# Substitutions in a helical minibinder against the toxin CcdB

The target was the toxin CcdB from Alphaproteobacteria: MPKFDVYRLQDGGGLVLDCQADLLSDFGTRFVVPLLSCGEAPKPVARLNPIFTIEGRDYVMLPQLAASIPSSELQLKVTSLRDHDLTVGNALDMLISGF

The starting design was a 94-residue minibinder: SKELSRRLEEELARVFEKYIEKARKASSREKIKIFFRLFEAKRKGGVDGLKAAKINFILSKLIAGDESAYRKLERILRTLSDEELRRIIEALNS

The two are predicted to dock like this:
């Protein structure tokens, strides 16, 4: 199950970005970050909340809302953000660094 | 007063722990909604976006059982004003 894949959660749950390393796929859960449409998202915090165009619509990545969820919920792949790996990584680093 | 600030910090920590216990038992959708509510309550209380996000991240580590997260939470709550503390408590209890 590749890191950087975007999934649509069932029952109207929205989009999530898989931010967990591929080698950890056997652990039954994935660390995911919600992607909310710009109309639904809180005001973006610079660099922490980058914006991506997915299926012609703009979505805000919200690391502050991250959760671990069962891998079985990641069934409906929409796209991959692998080409944006540095932007995604930089956003996650803002929560981790203690500067 | 210093005693009032300490009481507000302790009350907010207790409120956060209640939400964390709820999140531990919640479905994936409900976990995300809980953290959205926690983030928005801090923003409504006047906390800047990066600090509010860092507090959310600390709370997520409490779910994982990271004992160091309790000390980090205690420390960052001391950086909030009494008015911020009061507003967040009110928002989460409404």
């Amino acid at each position: 199950m590749p890191k950087f894949d975007v999934y649509r959660l069932q029952d109207g749950g929205g989009l999530v970005l898989d931010c967990q390393a591929d080698l950890l796929s056997d652990f039954g859960t994935r660390f995911v970050v919600p992607l909310l449409s710009c109309g639904e998202a809180p005001k973006p915090v610079a660099r922490l909340n980058p914006i991506f165009t997915i299926e012609g619509r703009d979505y805000v990545m919200l690391p502050q809302l991250a959760a671990s969820i069962p891998s079985s919920e990641l069934q409906l792949k929409v796209t991959s953000l692998r080409d944006h790996d540095l932007t995604v990584g930089n956003a996650l680093d803002m929560l981790i660094s203690g500067f | 007063s210093k005693e009032l600030s300490r009481r507000l910090e302790e009350e907010l920590a207790r409120v956060f722990e209640k939400y964390i216990e709820k999140a531990r038992k919640a479905s994936s959708r409900e976990k995300i909604k809980i953290f959205f509510r926690l983030f928005e309550a801090k923003r409504k209380g006047g906390v800047d976006g990066l600090k509010a996000a860092k507090i959310n991240f600390i709370l997520s580590k409490l779910i994982a059982g990271d004992e160091s997260a309790y000390r980090k939470l205690e420390r960052i709550l001391r950086t909030l004003s009494d008015e911020e503390l009061r507003r967040i408590i009110e928002a989460l209890n409404s």

All structures and binding outcomes here were predicted by computation, and none was checked by experiment.

The site was largely nonpolar. Binder helix 2 laid I32, F35, F36 and F39 across target P34, L36, P42 and L65. Helix 3 set L50 and F57 against target M94, L95 and I96, near the target's C-terminal F99. Both helices met target Q64, whose backbone formed a hydrogen bond with binder N56. The starting design served as the current lead until a variant bettered it.

## Design 1: F36→L

Binder F36, in helix 2, rested against target L36, P42 and L65. With F36→L, predicted binding went down sharply, and no reliable pose emerged. In this background, the interface may have depended on the ring's reach.

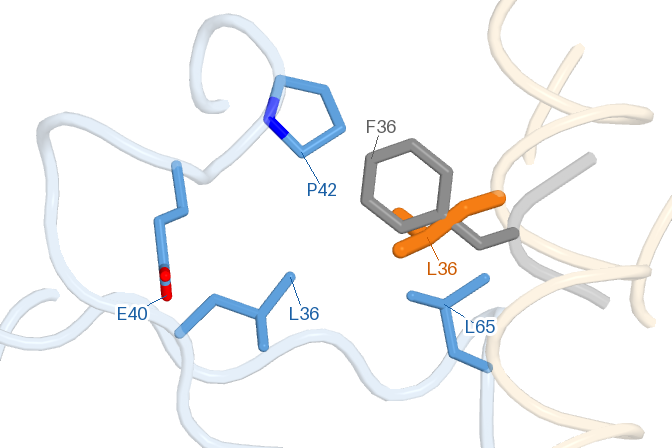
F36→L near target L36, E40, P42 and L65, with the old side chain gray, the new one orange and target residues blue. Dashes in these pictures mark polar contacts in a single prediction; the description keeps to bonds found in a majority of the models.

## Design 2: K31→G

Binder K31, in helix 2, lay against target A67. K31→G was worth a look because it severely impaired modelled binding. The binder could not be placed with confidence. Glycine removes the side chain and favors helices poorly, and this interface perhaps had little margin for either cost.

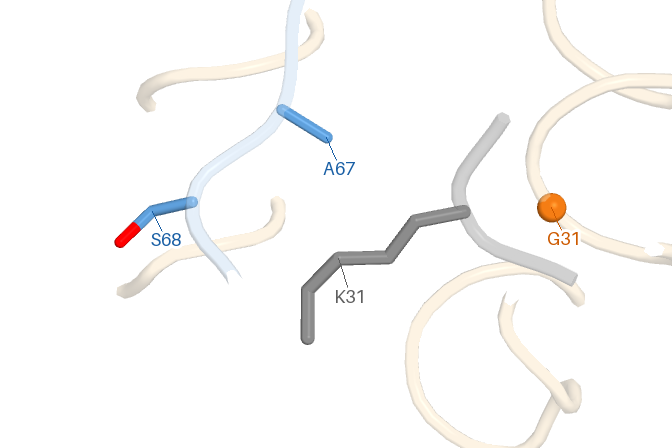
K31→G beside target A67 and S68.

## Design 3: K54→I

Binder K54, in helix 3, grazed target M94, L95, S97 and F99. The K54→I variant was predicted to be a far worse binder than the current lead. Its pose was uncertain, but a long side chain with a polar tip plausibly suited the target's tail better than a branched hydrocarbon.

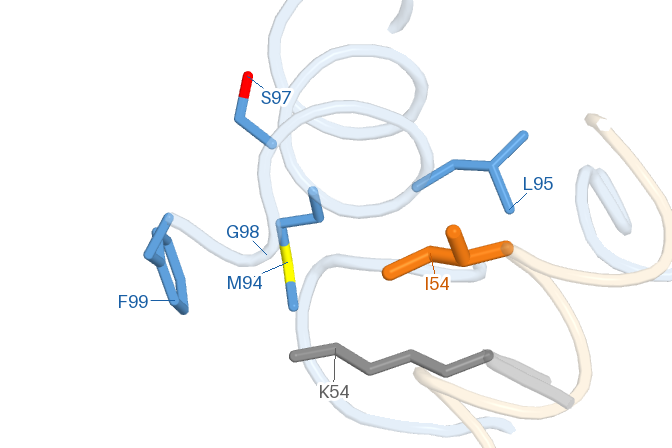
K54→I beside target M94, L95, S97, G98 and F99.

## Design 4: I32→W/N56→L

Binder I32 touched target P34, while N56 held the backbone of target Q64. For I32→W/N56→L, the computed result was a large loss relative to the current lead, with no dependable pose. Tryptophan may have crowded the site, and leucine's side chain cannot form hydrogen bonds, but the effects were not separated.

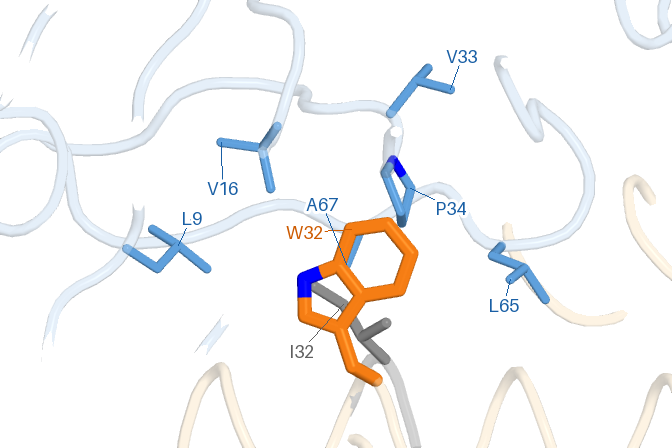
I32→W, overlaid on the earlier pose, near target V16, V33, P34 and L65.

## Design 5: F57→K

Binder F57, in helix 3, sat against target L95 and I96. Once F57→K was introduced, the predicted interaction weakened greatly and lost its defined pose. Placing a charge against these hydrocarbon side chains was probably costly.

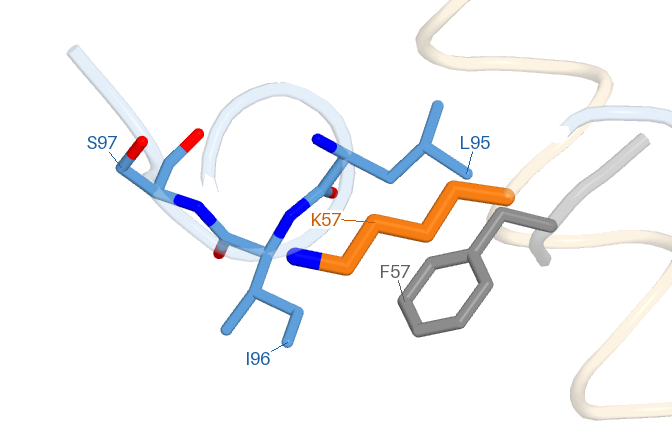
F57→K, overlaid on the earlier pose, near target L95, I96 and S97.

## Design 6: A53→T/F57→L

In helix 3, binder A53 met target Q64, and F57 met target L95 and I96. With A53→T/F57→L, expected binding fell steeply, leaving no trustworthy pose. Added bulk at position 53, loss of the ring at 57, or both could have been responsible.

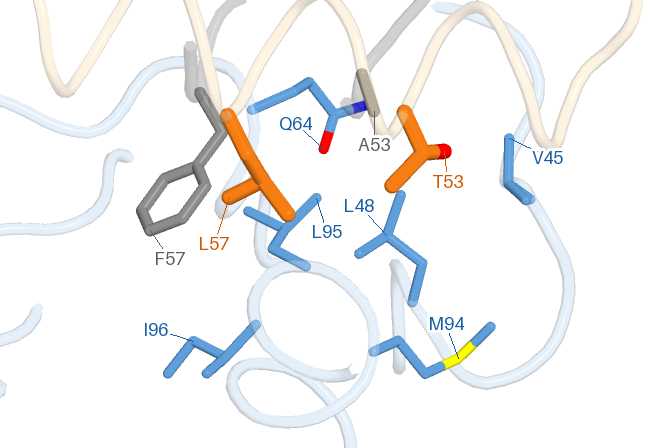
A53→T/F57→L, overlaid on the earlier pose, near target Q64, M94, L95 and I96.

## Design 7: F39→Y

Binder F39, in helix 2, leaned on target P42 and Q64. F39→Y merited attention because it greatly improved predicted binding, and the variant became the current lead. Tyrosine kept both contacts and added a hydrogen bond to target Q64, while binder I58 gained contact with target F99. The hydroxyl probably supplied a polar partner without sacrificing ring packing.

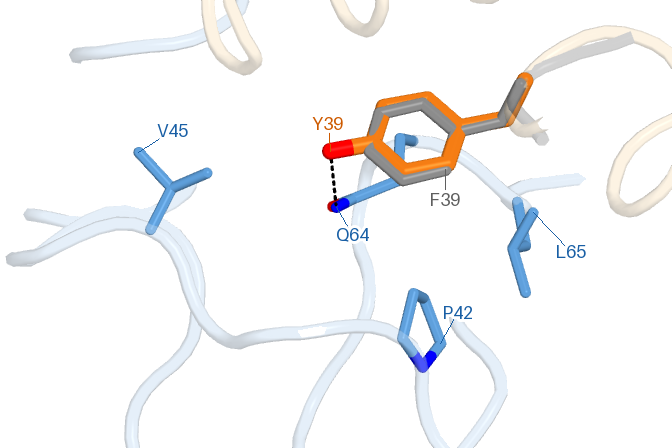
F39→Y beside target P42, V45, Q64 and L65.

## Design 8: E40→L

Binder E40, in helix 2, only brushed target P42. The E40→L variant was modelled as about as good a binder as the current lead and was not kept. Leucine stayed equally peripheral, which may explain the indifference. A new hydrogen bond from binder K31 to the backbone of target S68 brought no evident benefit.

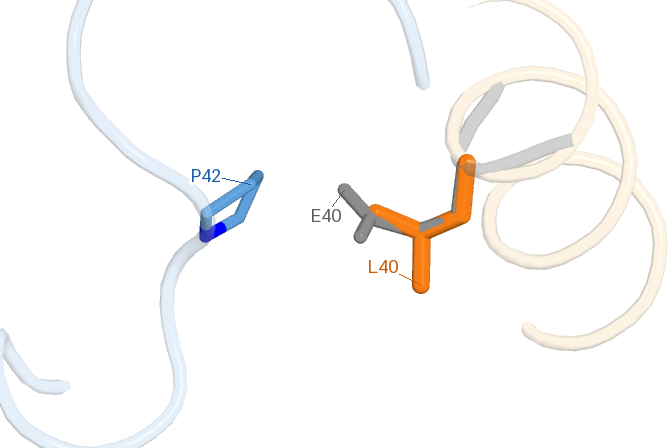
E40→L beside target P42.

## Design 9: K31→N/N56→L

Binder K31 now only skimmed target A67 and S68, while N56 still bonded to the target Q64 backbone. For K31→N/N56→L, the prediction was a heavy loss against the current lead, without a settled pose. N56→L was shared with design 4, which cast suspicion on the lost hydrogen bond, although this substitution was never tested alone.

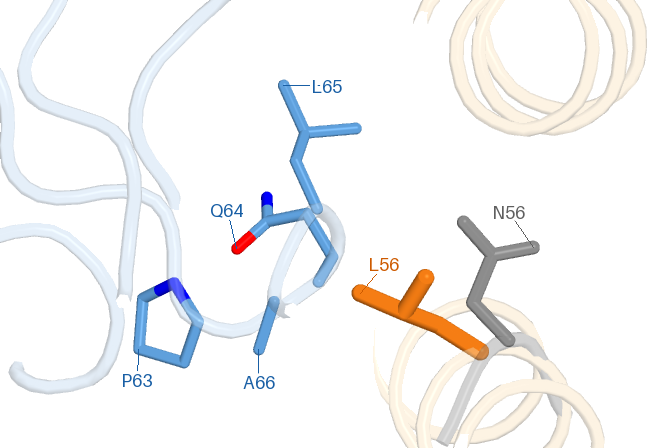
N56→L, overlaid on the earlier pose, near target P63, Q64, L65 and A66.

## Design 10: F36→L/I76→G

Binder F36 covered target L36, P42 and L65, whereas I76, in helix 4, had no stable target contact. Once F36→L/I76→G was introduced, the modelled interaction strengthened, and both substitutions joined F39→Y in the current lead.

The leucine retained target P42 and L65. Binder G76 grazed target F99, against which binder K51, I55 and T79 now packed, while F57 lost target I96. Removing the isoleucine may have opened room for the target's terminal ring. Since F36→L alone had been damaging in design 1, its effect apparently depended on Y39, G76 or both.

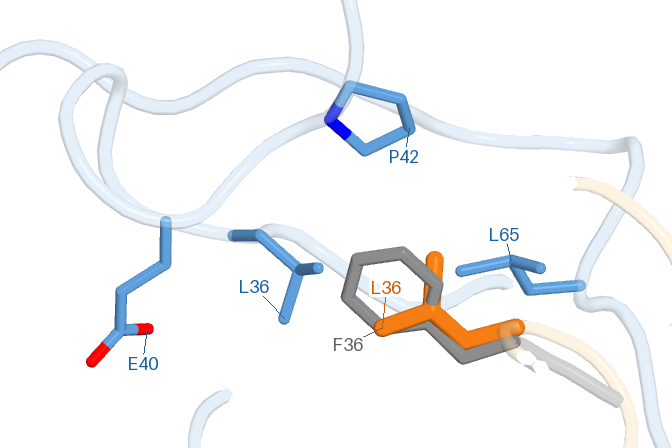
F36→L beside target L36, E40, P42 and L65.

## Design 11: N56→Q

Binder N56 lay against target Q64 and bonded to its backbone. With N56→Q, predicted binding went down. Glutamine kept the packing but lost the hydrogen bond, probably because its extra methylene misplaced the amide. Elsewhere, binder F35 gained target A66 and A67, and binder K54 lost target L95.

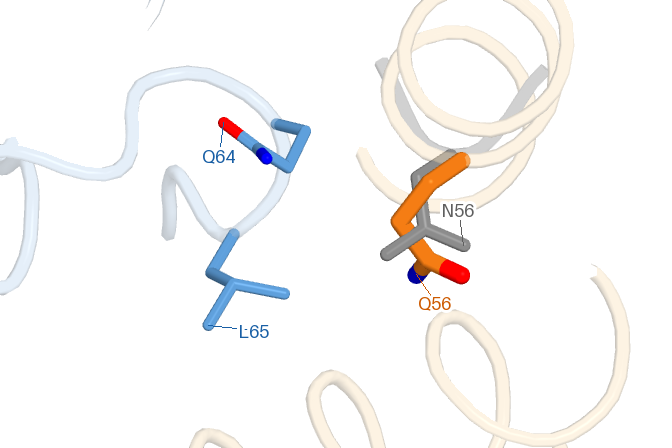
N56→Q beside target Q64 and L65.

## Design 12: Y39→N

Binder Y39 rested on target P42 and Q64. Y39→N was instructive because it badly impaired computed binding, and no reliable pose remained. Asparagine was presumably too short to replace the packing that either aromatic ring had provided.

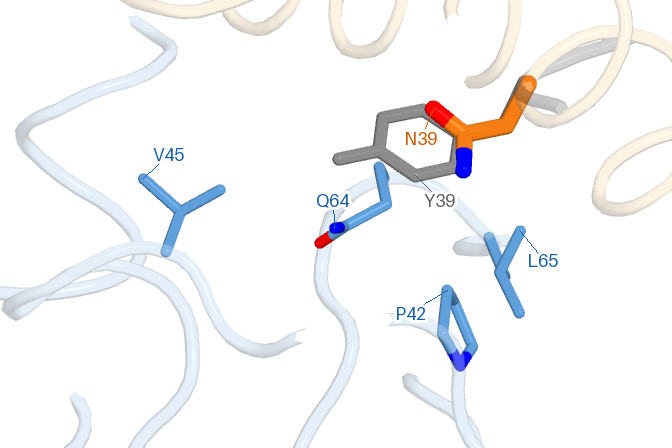
Y39→N, overlaid on the earlier pose, near target P42, V45, Q64 and L65.

## Design 13: T79→Y

Binder T79, in helix 4, touched target F99. The T79→Y variant was predicted to be a worse binder than the current lead. Tyrosine also packed against target F99, so the contacts did not explain the decline.

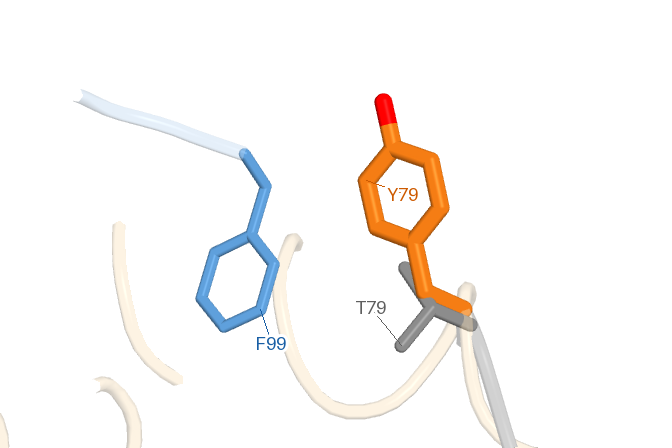
T79→Y beside target F99.

## Design 14: F35→L

Binder F35, in helix 2, pressed against target L65. For F35→L, the computed result was a gain in binding, and the variant became the current lead. Leucine kept that contact, while binder K54 lost its packing with target L95. The smaller side chain may have fitted more easily, though the contacts offered no clear reason.

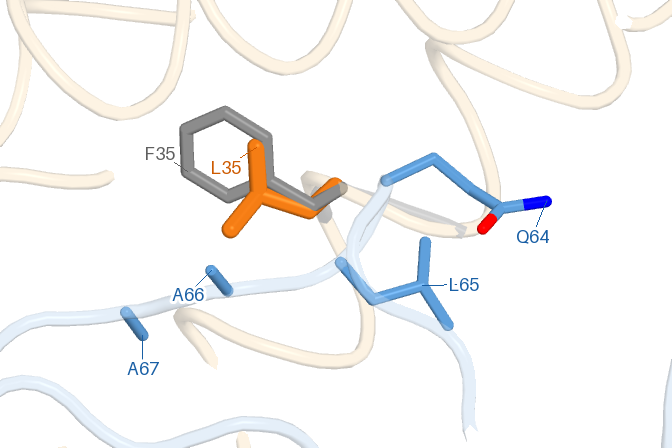
F35→L beside target Q64, L65, A66 and A67.

## Design 15: K31→G/K54→R

Binder K31 lightly touched target A67 and S68, while K54 hydrogen-bonded to target S97 and lay against F99. Once K31→G/K54→R was introduced, the predicted interaction persisted about unaltered, and the pair was not kept.

Glycine made no lasting contact. Arginine bonded to the backbones of target M94 and S97 and packed along L95, S97, G98 and F99, while binder K51 lost target F99. Arginine may have offset the glycine penalty seen in design 2, or K31 may have mattered less by now.

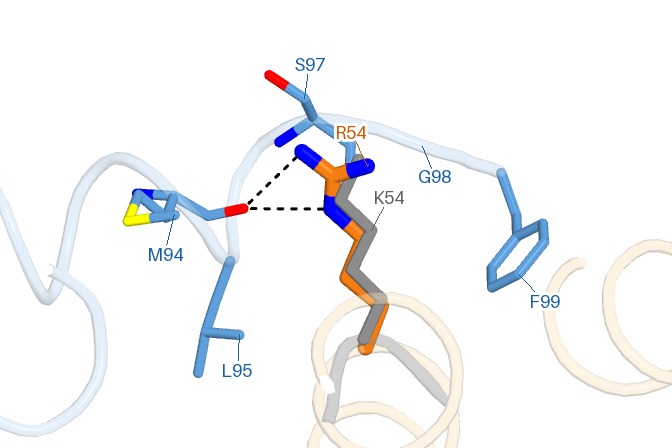
K54→R beside target M94, L95, S97, G98 and F99.

## Design 16: A91→I

Binder A91, in helix 5, had no consistent contact with the target. With A91→I, expected binding stayed about level, and the current lead remained. Isoleucine made no contact either, so the position was probably too remote to matter.

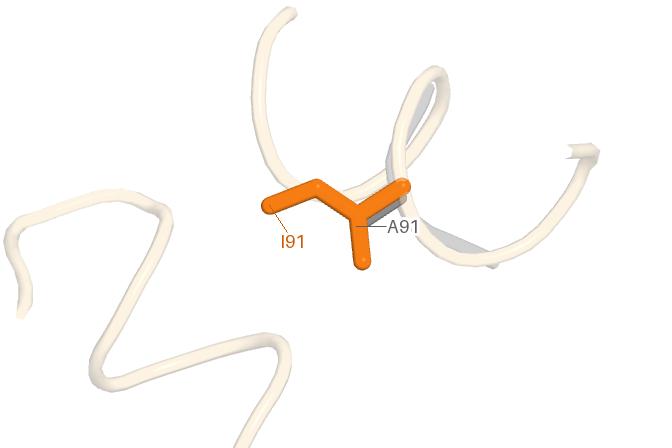
A91→I, with no target residue close enough to be drawn.

## Design 17: K51→L/D66→V

Binder K51, in helix 3, flanked target F99, whereas binder D66 lay in a loop without steady contact. K51→L/D66→V deserved notice because it strongly impaired predicted binding, leaving the pose unresolved. Either altered packing around target F99 or a disturbed binder loop could have contributed.

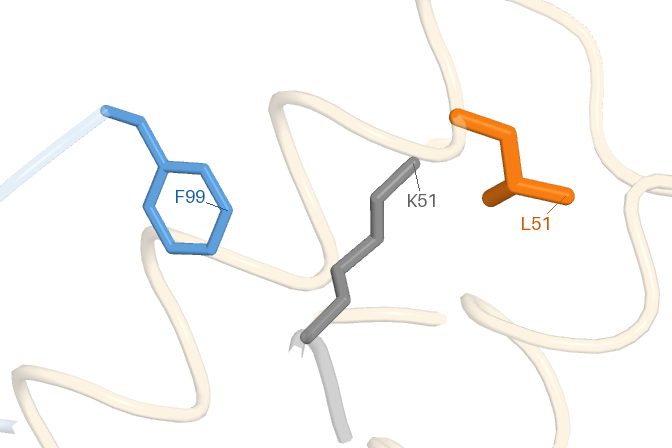
K51→L, overlaid on the earlier pose, near target F99.

## The resulting design

Design 14, carrying F35→L/F36→L/F39→Y/I76→G, was the best overall, with a confidently modelled interface and far better predicted binding than the start.

Its sequence was: SKELSRRLEEELARVFEKYIEKARKASSREKIKILLRLYEAKRKGGVDGLKAAKINFILSKLIAGDESAYRKLERGLRTLSDEELRRIIEALNS

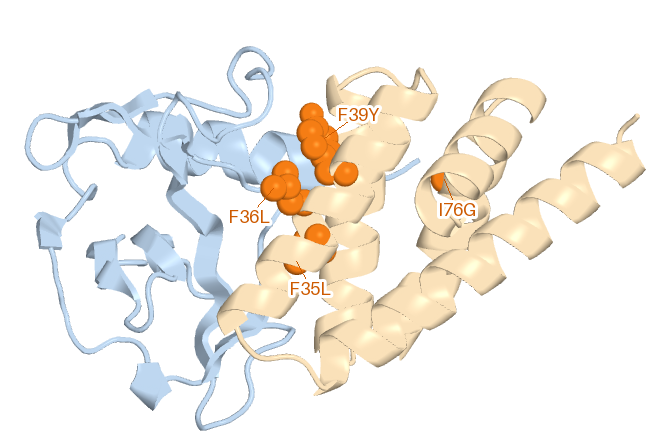
The final complex, with the target pale blue, the binder pale orange and side chains differing from the start as orange spheres.

## What the predictions favored

On binder helix 2, the predictions favored nonpolar side chains at 32, 35 and 36 against target P34, P42 and L65, with leucine at 36 succeeding only alongside Y39 and G76. Position 39 did best as tyrosine, which offered target Q64 both a ring and a hydroxyl.

On helix 3, they favored asparagine at 56 for the target Q64 backbone, phenylalanine at 57 against target F31, A66 and L95, and a long basic residue at 54 near target S97. The best designs surrounded target F99 with binder K51, I55, I58 and T79, with glycine nearby at 76.

The changes to avoid, by these predictions, were a short polar residue at 39, isoleucine at 54, a longer amide at 56, lysine at 57 and tyrosine at 79. Tryptophan at 32, threonine at 53, leucine at 51, 56 or 57, asparagine at 31 and valine at 66 remained suspect, having been tried only in pairs.